Mutations in a nanobody against a Moraxellaceae PIR superfamily protein

The target is a PIR superfamily protein from Moraxellaceae: MNKLRDTINAFNNSITILNKACYDKQSLFLFFTFIDQLGWLSSSTEFSDGADFRNWLETYCDLTKLRCTSVDLWNTRCSFLHMGTAEHKHFNSKKHFRLAFYQNIDLSDQELVIEERKYQNPTKLVDVFDLYNCINDGIEEFIQNVESDPYLKSSVLDKCEKMNNLYIL

The starting nanobody, numbered sequentially along its chain, is: EVQLVESGGGLVQPGGSLRLSCAASGFTFSIYPMSWVRQAPGKGLEWVATIYQDPSLIDYVDSVKGRFTISRDNAKKSLYLQMNSLRAEDTAVYYCAKGFFGGLSGLSRGQGTLVTVSS

Structure prediction before any mutation:
Amino acid sequence: MNKLRDTINAFNNSITILNKACYDKQSLFLFFTFIDQLGWLSSSTEFSDGADFRNWLETYCDLTKLRCTSVDLWNTRCSFLHMGTAEHKHFNSKKHFRLAFYQNIDLSDQELVIEERKYQNPTKLVDVFDLYNCINDGIEEFIQNVESDPYLKSSVLDKCEKMNNLYIL
Amino acid sequence: EVQLVESGGGLVQPGGSLRLSCAASGFTFSIYPMSWVRQAPGKGLEWVATIYQDPSLIDYVDSVKGRFTISRDNAKKSLYLQMNSLRAEDTAVYYCAKGFFGGLSGLSRGQGTLVTVSS
């Protein structure tokens, strides 16, 4: 279990360093990569996809705290890191929102609505620290599930070893 | 269940010092950033300091920089705030909080400990 906690803390610390240095976009890029890795760690296969990303979020996170869905987060990830052709067509759908991020600003519900209406496309504003807190709560649930499931534990810890071995040199 | 128990508040003269403690349980302490927030009489919550998962990474509100020191002990699941050179404006209920002080709901915090700075 320490290997999993060390892997998680390495990502969280790296994301935090970038955010503190005012590399906000790069911090968010790495954060979405981190969610990709969490999806991979929890998957039954050696490779992961967008379903693993969304399934991890839906299984372990309370996304109602963010006012957005796992699909909204996946579409944002694809827009930032990887131009997934199928998911991008949903940005203009009434079912899904574009996400815009803010931090270090205290916005009321009324102020959020006012700012969201300034966008030409349906958009939700997400506080970066609310996002970080939501995912950290999801990580807590994931750790608890891994501790209670011997088969998941063996799979997750084996994947942590594979990840560590990539950086021997 | 998440439990956060603050202690160490009290009455102190201007220029004095206090050390606040927070005992945490019911969650994996080491994976969360931890924050101190405060509420002065008749005012809203104010963020004071955050210590990150890496305890060398720390942020303070400008008004306390150089006077307050946040620290954590992951083995003891404890958060600390050393407050020096206290001023009347530091008078507040101080809360230990799990995670970042973000925009909204779900901030897990304790019941608080009262700090009164008065001559």

All structures and outcomes here are computed predictions, and none has been measured.

The first mutant is Q53N in CDR2, and its predicted outcome for engagement of the target is a loss. Q53 rests against target N12, whereas the mutant cannot be placed reliably on the target. Asparagine keeps the amide but is one methylene shorter, so reach may matter here. The starting design remains the baseline.

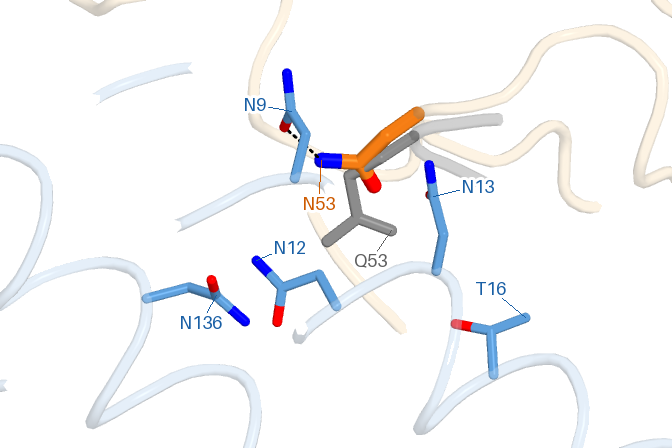
Q53N is shown near target N9, N12 and N13, with the old side chain gray, the new one orange and target residues blue. In every panel, a dashed line is a polar contact in that particular model; the description keeps to bonds found in a majority of the models.

F100Q in CDR3 is predicted to enhance affinity greatly. F100 lies against target F129, Y132 and N133 and makes a backbone hydrogen bond to N133, while Q100 only grazes N133. The binder shifts, so that its S30 and Q53 meet target N9 and its F101 reaches target I15. In exchange, binder I31 loses target I139 and binder Y32 loses target N136. Since the glutamine does little directly, the benefit probably comes from the new pose. This mutant becomes the baseline.

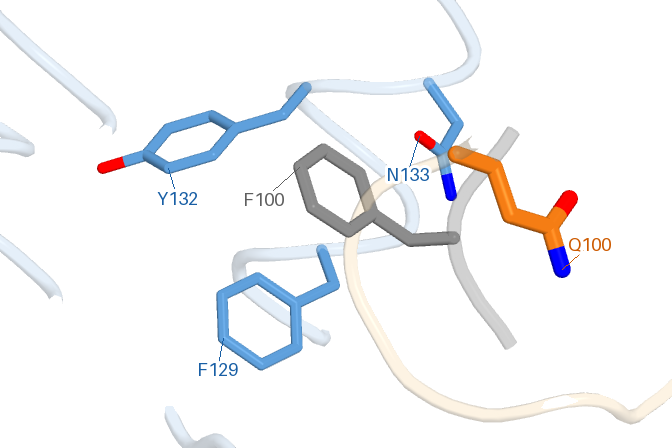
F100Q is shown with target F129, Y132 and N133.

G102V in CDR3 strongly disfavors binding in the prediction. G102 makes only slight contact with target F129, and the valine mutant has no dependable pose. A branched side chain may crowd the site or restrict a loop shape that glycine allows.

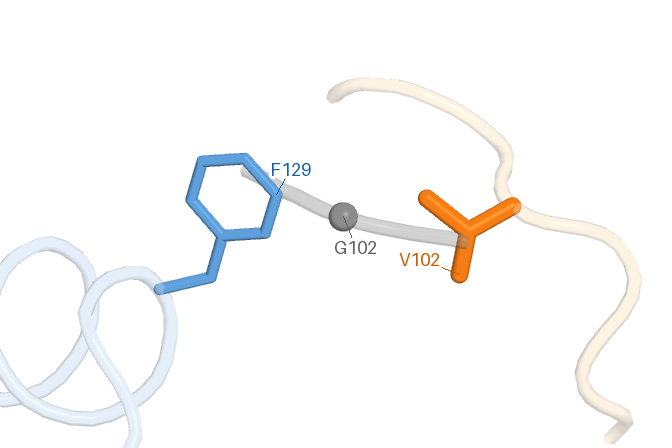
G102V is laid onto the baseline's pose beside target F129.

The predicted outcome of F101K in CDR3 is an improvement. F101 sits against target I15, F129 and Y132, with a backbone hydrogen bond to N133, whereas K101 just brushes target N104 and F129. The pose shifts again, and binder Y32 regains its packing and hydrogen bond with target N136, along with a hydrogen bond to D137. Replacing the ring with a flexible, water-friendly side chain may let CDR1 settle more closely. The baseline is now F100Q+F101K.

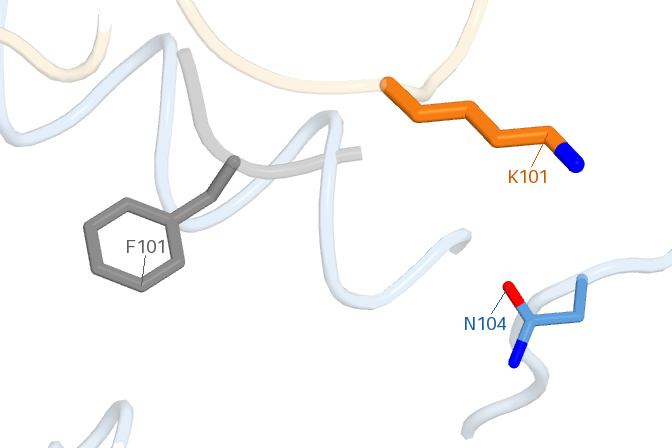
F101K is shown near target N104, with the previous binder laid onto the new pose.

G102S is predicted to reduce affinity. G102 lies at the edge of contact with target D127, F129 and D130, and serine adds a hydrogen bond to D130, so the contacts alone do not explain the loss. Together with the valine result, it suggests that the loop needs glycine's small size or backbone freedom. G102 stays.

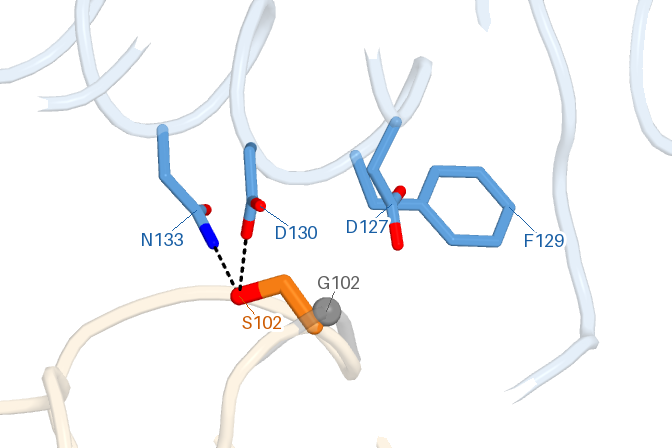
G102S is shown with target D127, F129, D130 and N133.

D54S in CDR2 disfavors modelled binding. Both residues make a backbone hydrogen bond to target N13, but the smaller serine no longer packs against it, and binder L57 loses contact with target K20. Thinner packing along CDR2 is a plausible cause, and the baseline is unchanged.

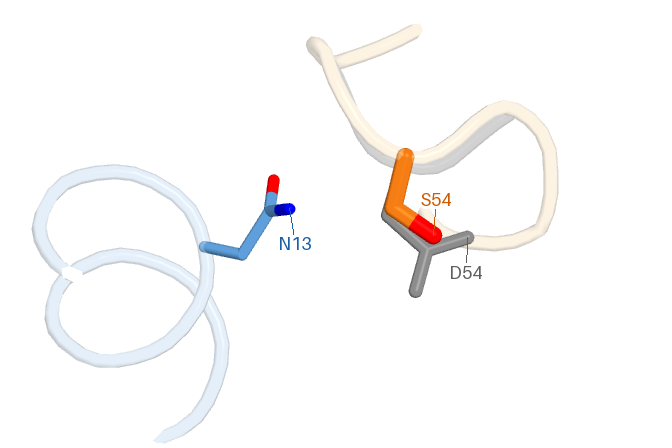
D54S is shown beside target N13.

For D54E, the computed outcome is a loss. Glutamate preserves the charge, the backbone hydrogen bond and the packing against target N13, but binder S30 and Q53 both let go of target N9. With both a smaller and a longer replacement faring worse, aspartate appears to have the length that suits this site, and it is kept.

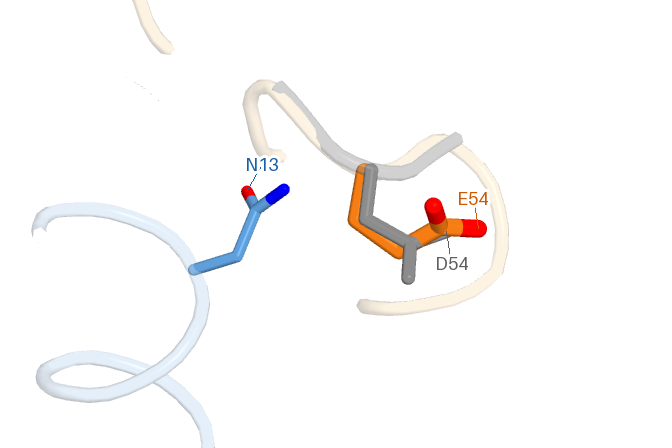
D54E is shown beside target N13.

I31P in CDR1 is predicted to reduce affinity sharply. I31 nestles among target R5, I139, E140 and I143, and with proline no reliable complex emerges. Proline probably cannot cover the two target isoleucines as well, and its constrained backbone may distort CDR1. The mutation is dropped.

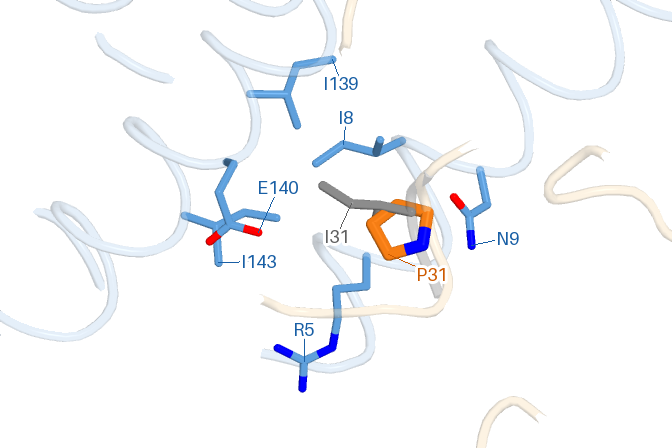
I31P is laid onto the baseline's pose near target R5, I139, E140 and I143.

Q100Y in CDR3 favors predicted binding. In the current pose, Q100 contacts target F129 and Y132 and makes a backbone hydrogen bond to N133. Tyrosine keeps all of this and extends the packing to target N133 and N136. Binder I31 gains a backbone hydrogen bond to target N136, although binder Y32 and L57 lose packing against target D137 and K20, respectively. The broad ring seems to fill this surface better. Phenylalanine fared worse than glutamine earlier, so the benefit may depend on the hydroxyl or on having lysine at binder position 101. The baseline becomes F100Y+F101K relative to the start.

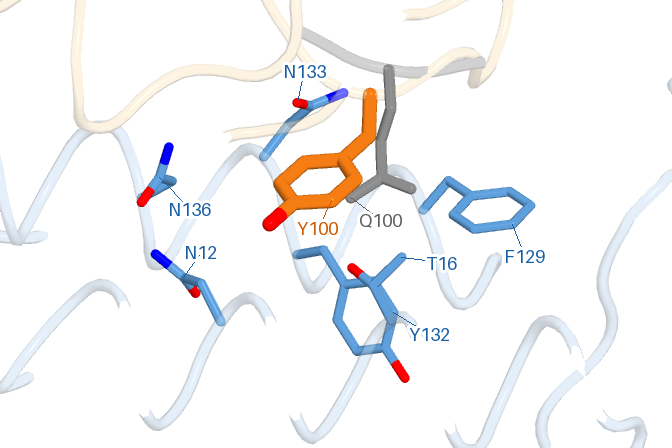
Q100Y is shown with target F129, Y132, N133 and N136.

The predicted outcome of Y52D in CDR2 is a large loss. Y52 leans on target T16. Aspartate keeps that contact and adds a hydrogen bond to T16, and binder Y100 gains one too. However, CDR1 gives up three contacts: the backbone hydrogen bonds from S30 to target N9 and from I31 to target N136, and the packing of I31 against target I143. The ring may hold the binder at an angle that seats CDR1, and Y52 stays.

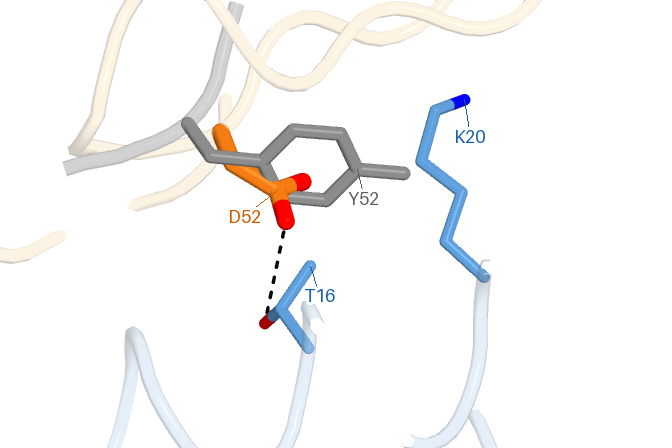
Y52D is shown with target T16 and K20.

Q53S is expected to weaken affinity greatly. Q53 now packs against target N9, while serine instead hydrogen bonds to target N13. Binder I31 picks up target I8, but the same three CDR1 contacts disappear. As with asparagine, a shorter side chain seems unable to stand in for glutamine, which is retained.

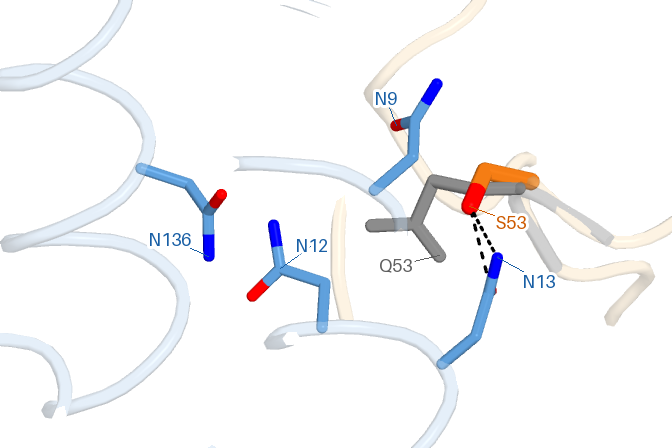
Q53S is shown with target N9, N12, N13 and N136.

Y52P strongly disfavors computed binding. Proline hardly reaches target T16, against which the tyrosine rests. New hydrogen bonds join binder Y32 to the backbone of target D137 and binder Y100 to target T16, yet those three CDR1 contacts are lost once more. Two very different replacements with the same cost support a positioning role for Y52, and the baseline stands.

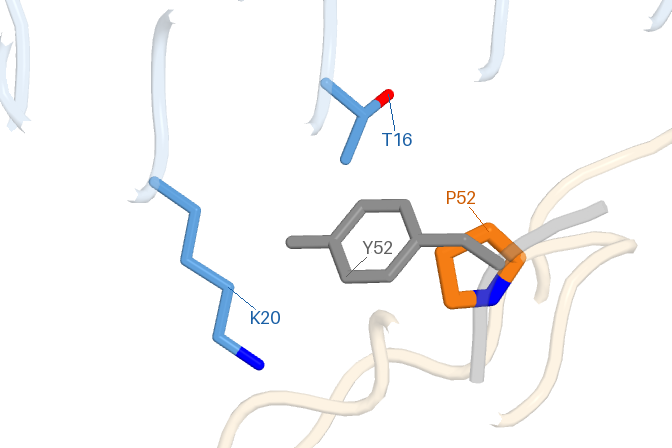
Y52P is shown with target T16 and K20.

For P33Q in CDR1, the modelled outcome is a large loss. P33 lightly touches target N136, and glutamine adds only a glancing contact with target N133, while binder I31 loses its backbone hydrogen bond to N136. So small a change in contacts does not fully explain the result, and proline may be needed to hold the loop's shape. P33 is kept.

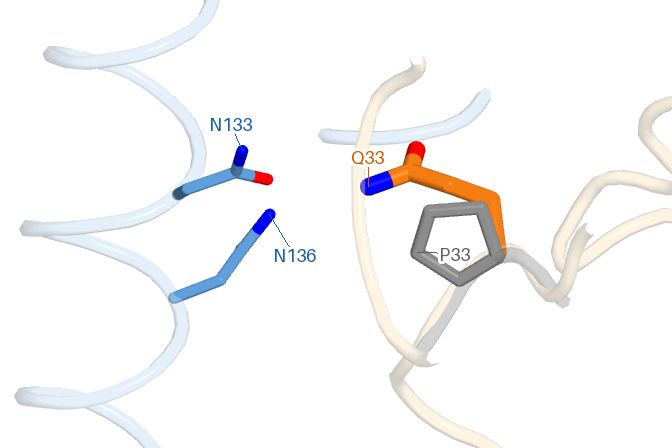
P33Q is shown with target N133 and N136.

G99Y in CDR3 is predicted to lower affinity sharply. G99 only skims target N133, and the tyrosine mutant cannot be positioned with confidence. There may be no room for a ring here, or the loop may need a flexible backbone next to Y100. The glycine stays.

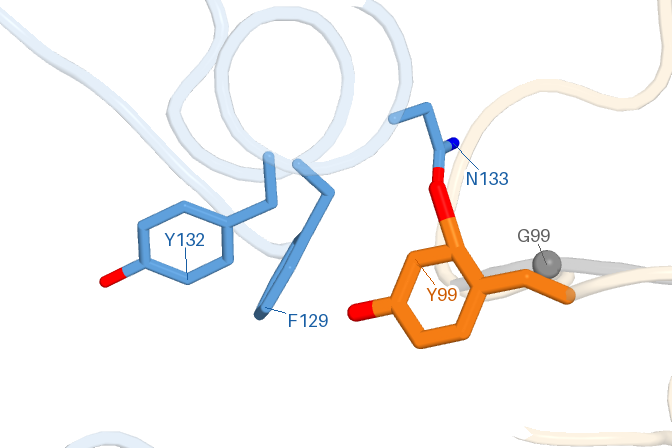
G99Y is shown with target F129, Y132 and N133.

D59S in CDR2 disfavors predicted binding. The salt bridge from D59 to target K20 becomes a hydrogen bond from serine. A neutral hydroxyl is probably a poorer partner for lysine than a carboxylate, and the mutation is not carried forward.

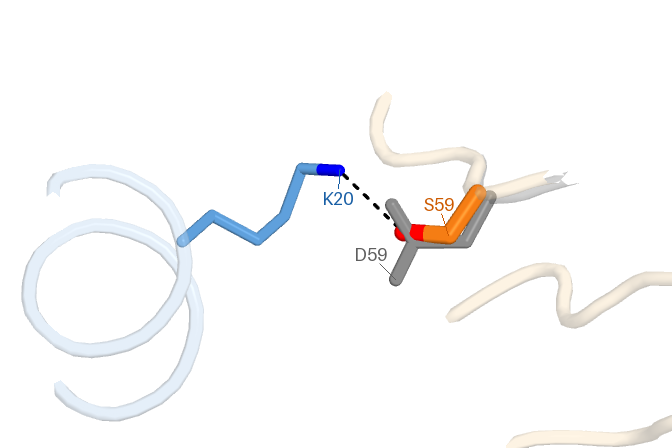
D59S is shown beside target K20.

The best design of the series is F100Y+F101K, which has a confidently modelled interface and is predicted to bind far better than the start: EVQLVESGGGLVQPGGSLRLSCAASGFTFSIYPMSWVRQAPGKGLEWVATIYQDPSLIDYVDSVKGRFTISRDNAKKSLYLQMNSLRAEDTAVYYCAKGYKGGLSGLSRGQGTLVTVSS

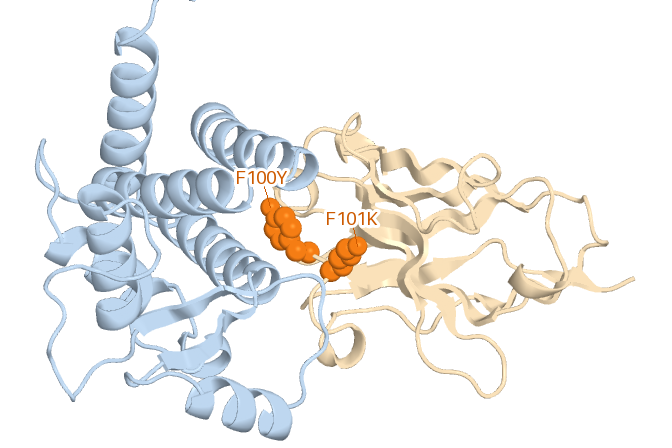
The final complex is shown with the target pale blue, the binder pale orange and the side chains that differ from the start as orange spheres.

The predictions favor a binder that spans the target's helical face with CDR1 well seated. In that loop, T28 hydrogen bonds to target E140, the S30 backbone to target N9, and Y32 to target N136 and D137. Position 31 does best with a hydrophobic isoleucine against target I143, and position 33 with proline. In CDR2, the preferred residues are an aromatic Y52 on target T16, a long polar Q53 on target N9, aspartate at 54 on target N13, and an acidic D59 opposite target K20. In CDR3, they are tyrosine at 100 across target F129, Y132, N133 and N136, lysine in place of phenylalanine at 101, and glycine at 99 and 102.

The same predictions argue against adding side chains at those glycines, placing proline at binder position 31 or 52, shortening Q53 or removing the charge of D59. An extra hydrogen bond is a poor guide on its own, especially when it comes at the expense of CDR1's contacts with target N9, N136 and I143.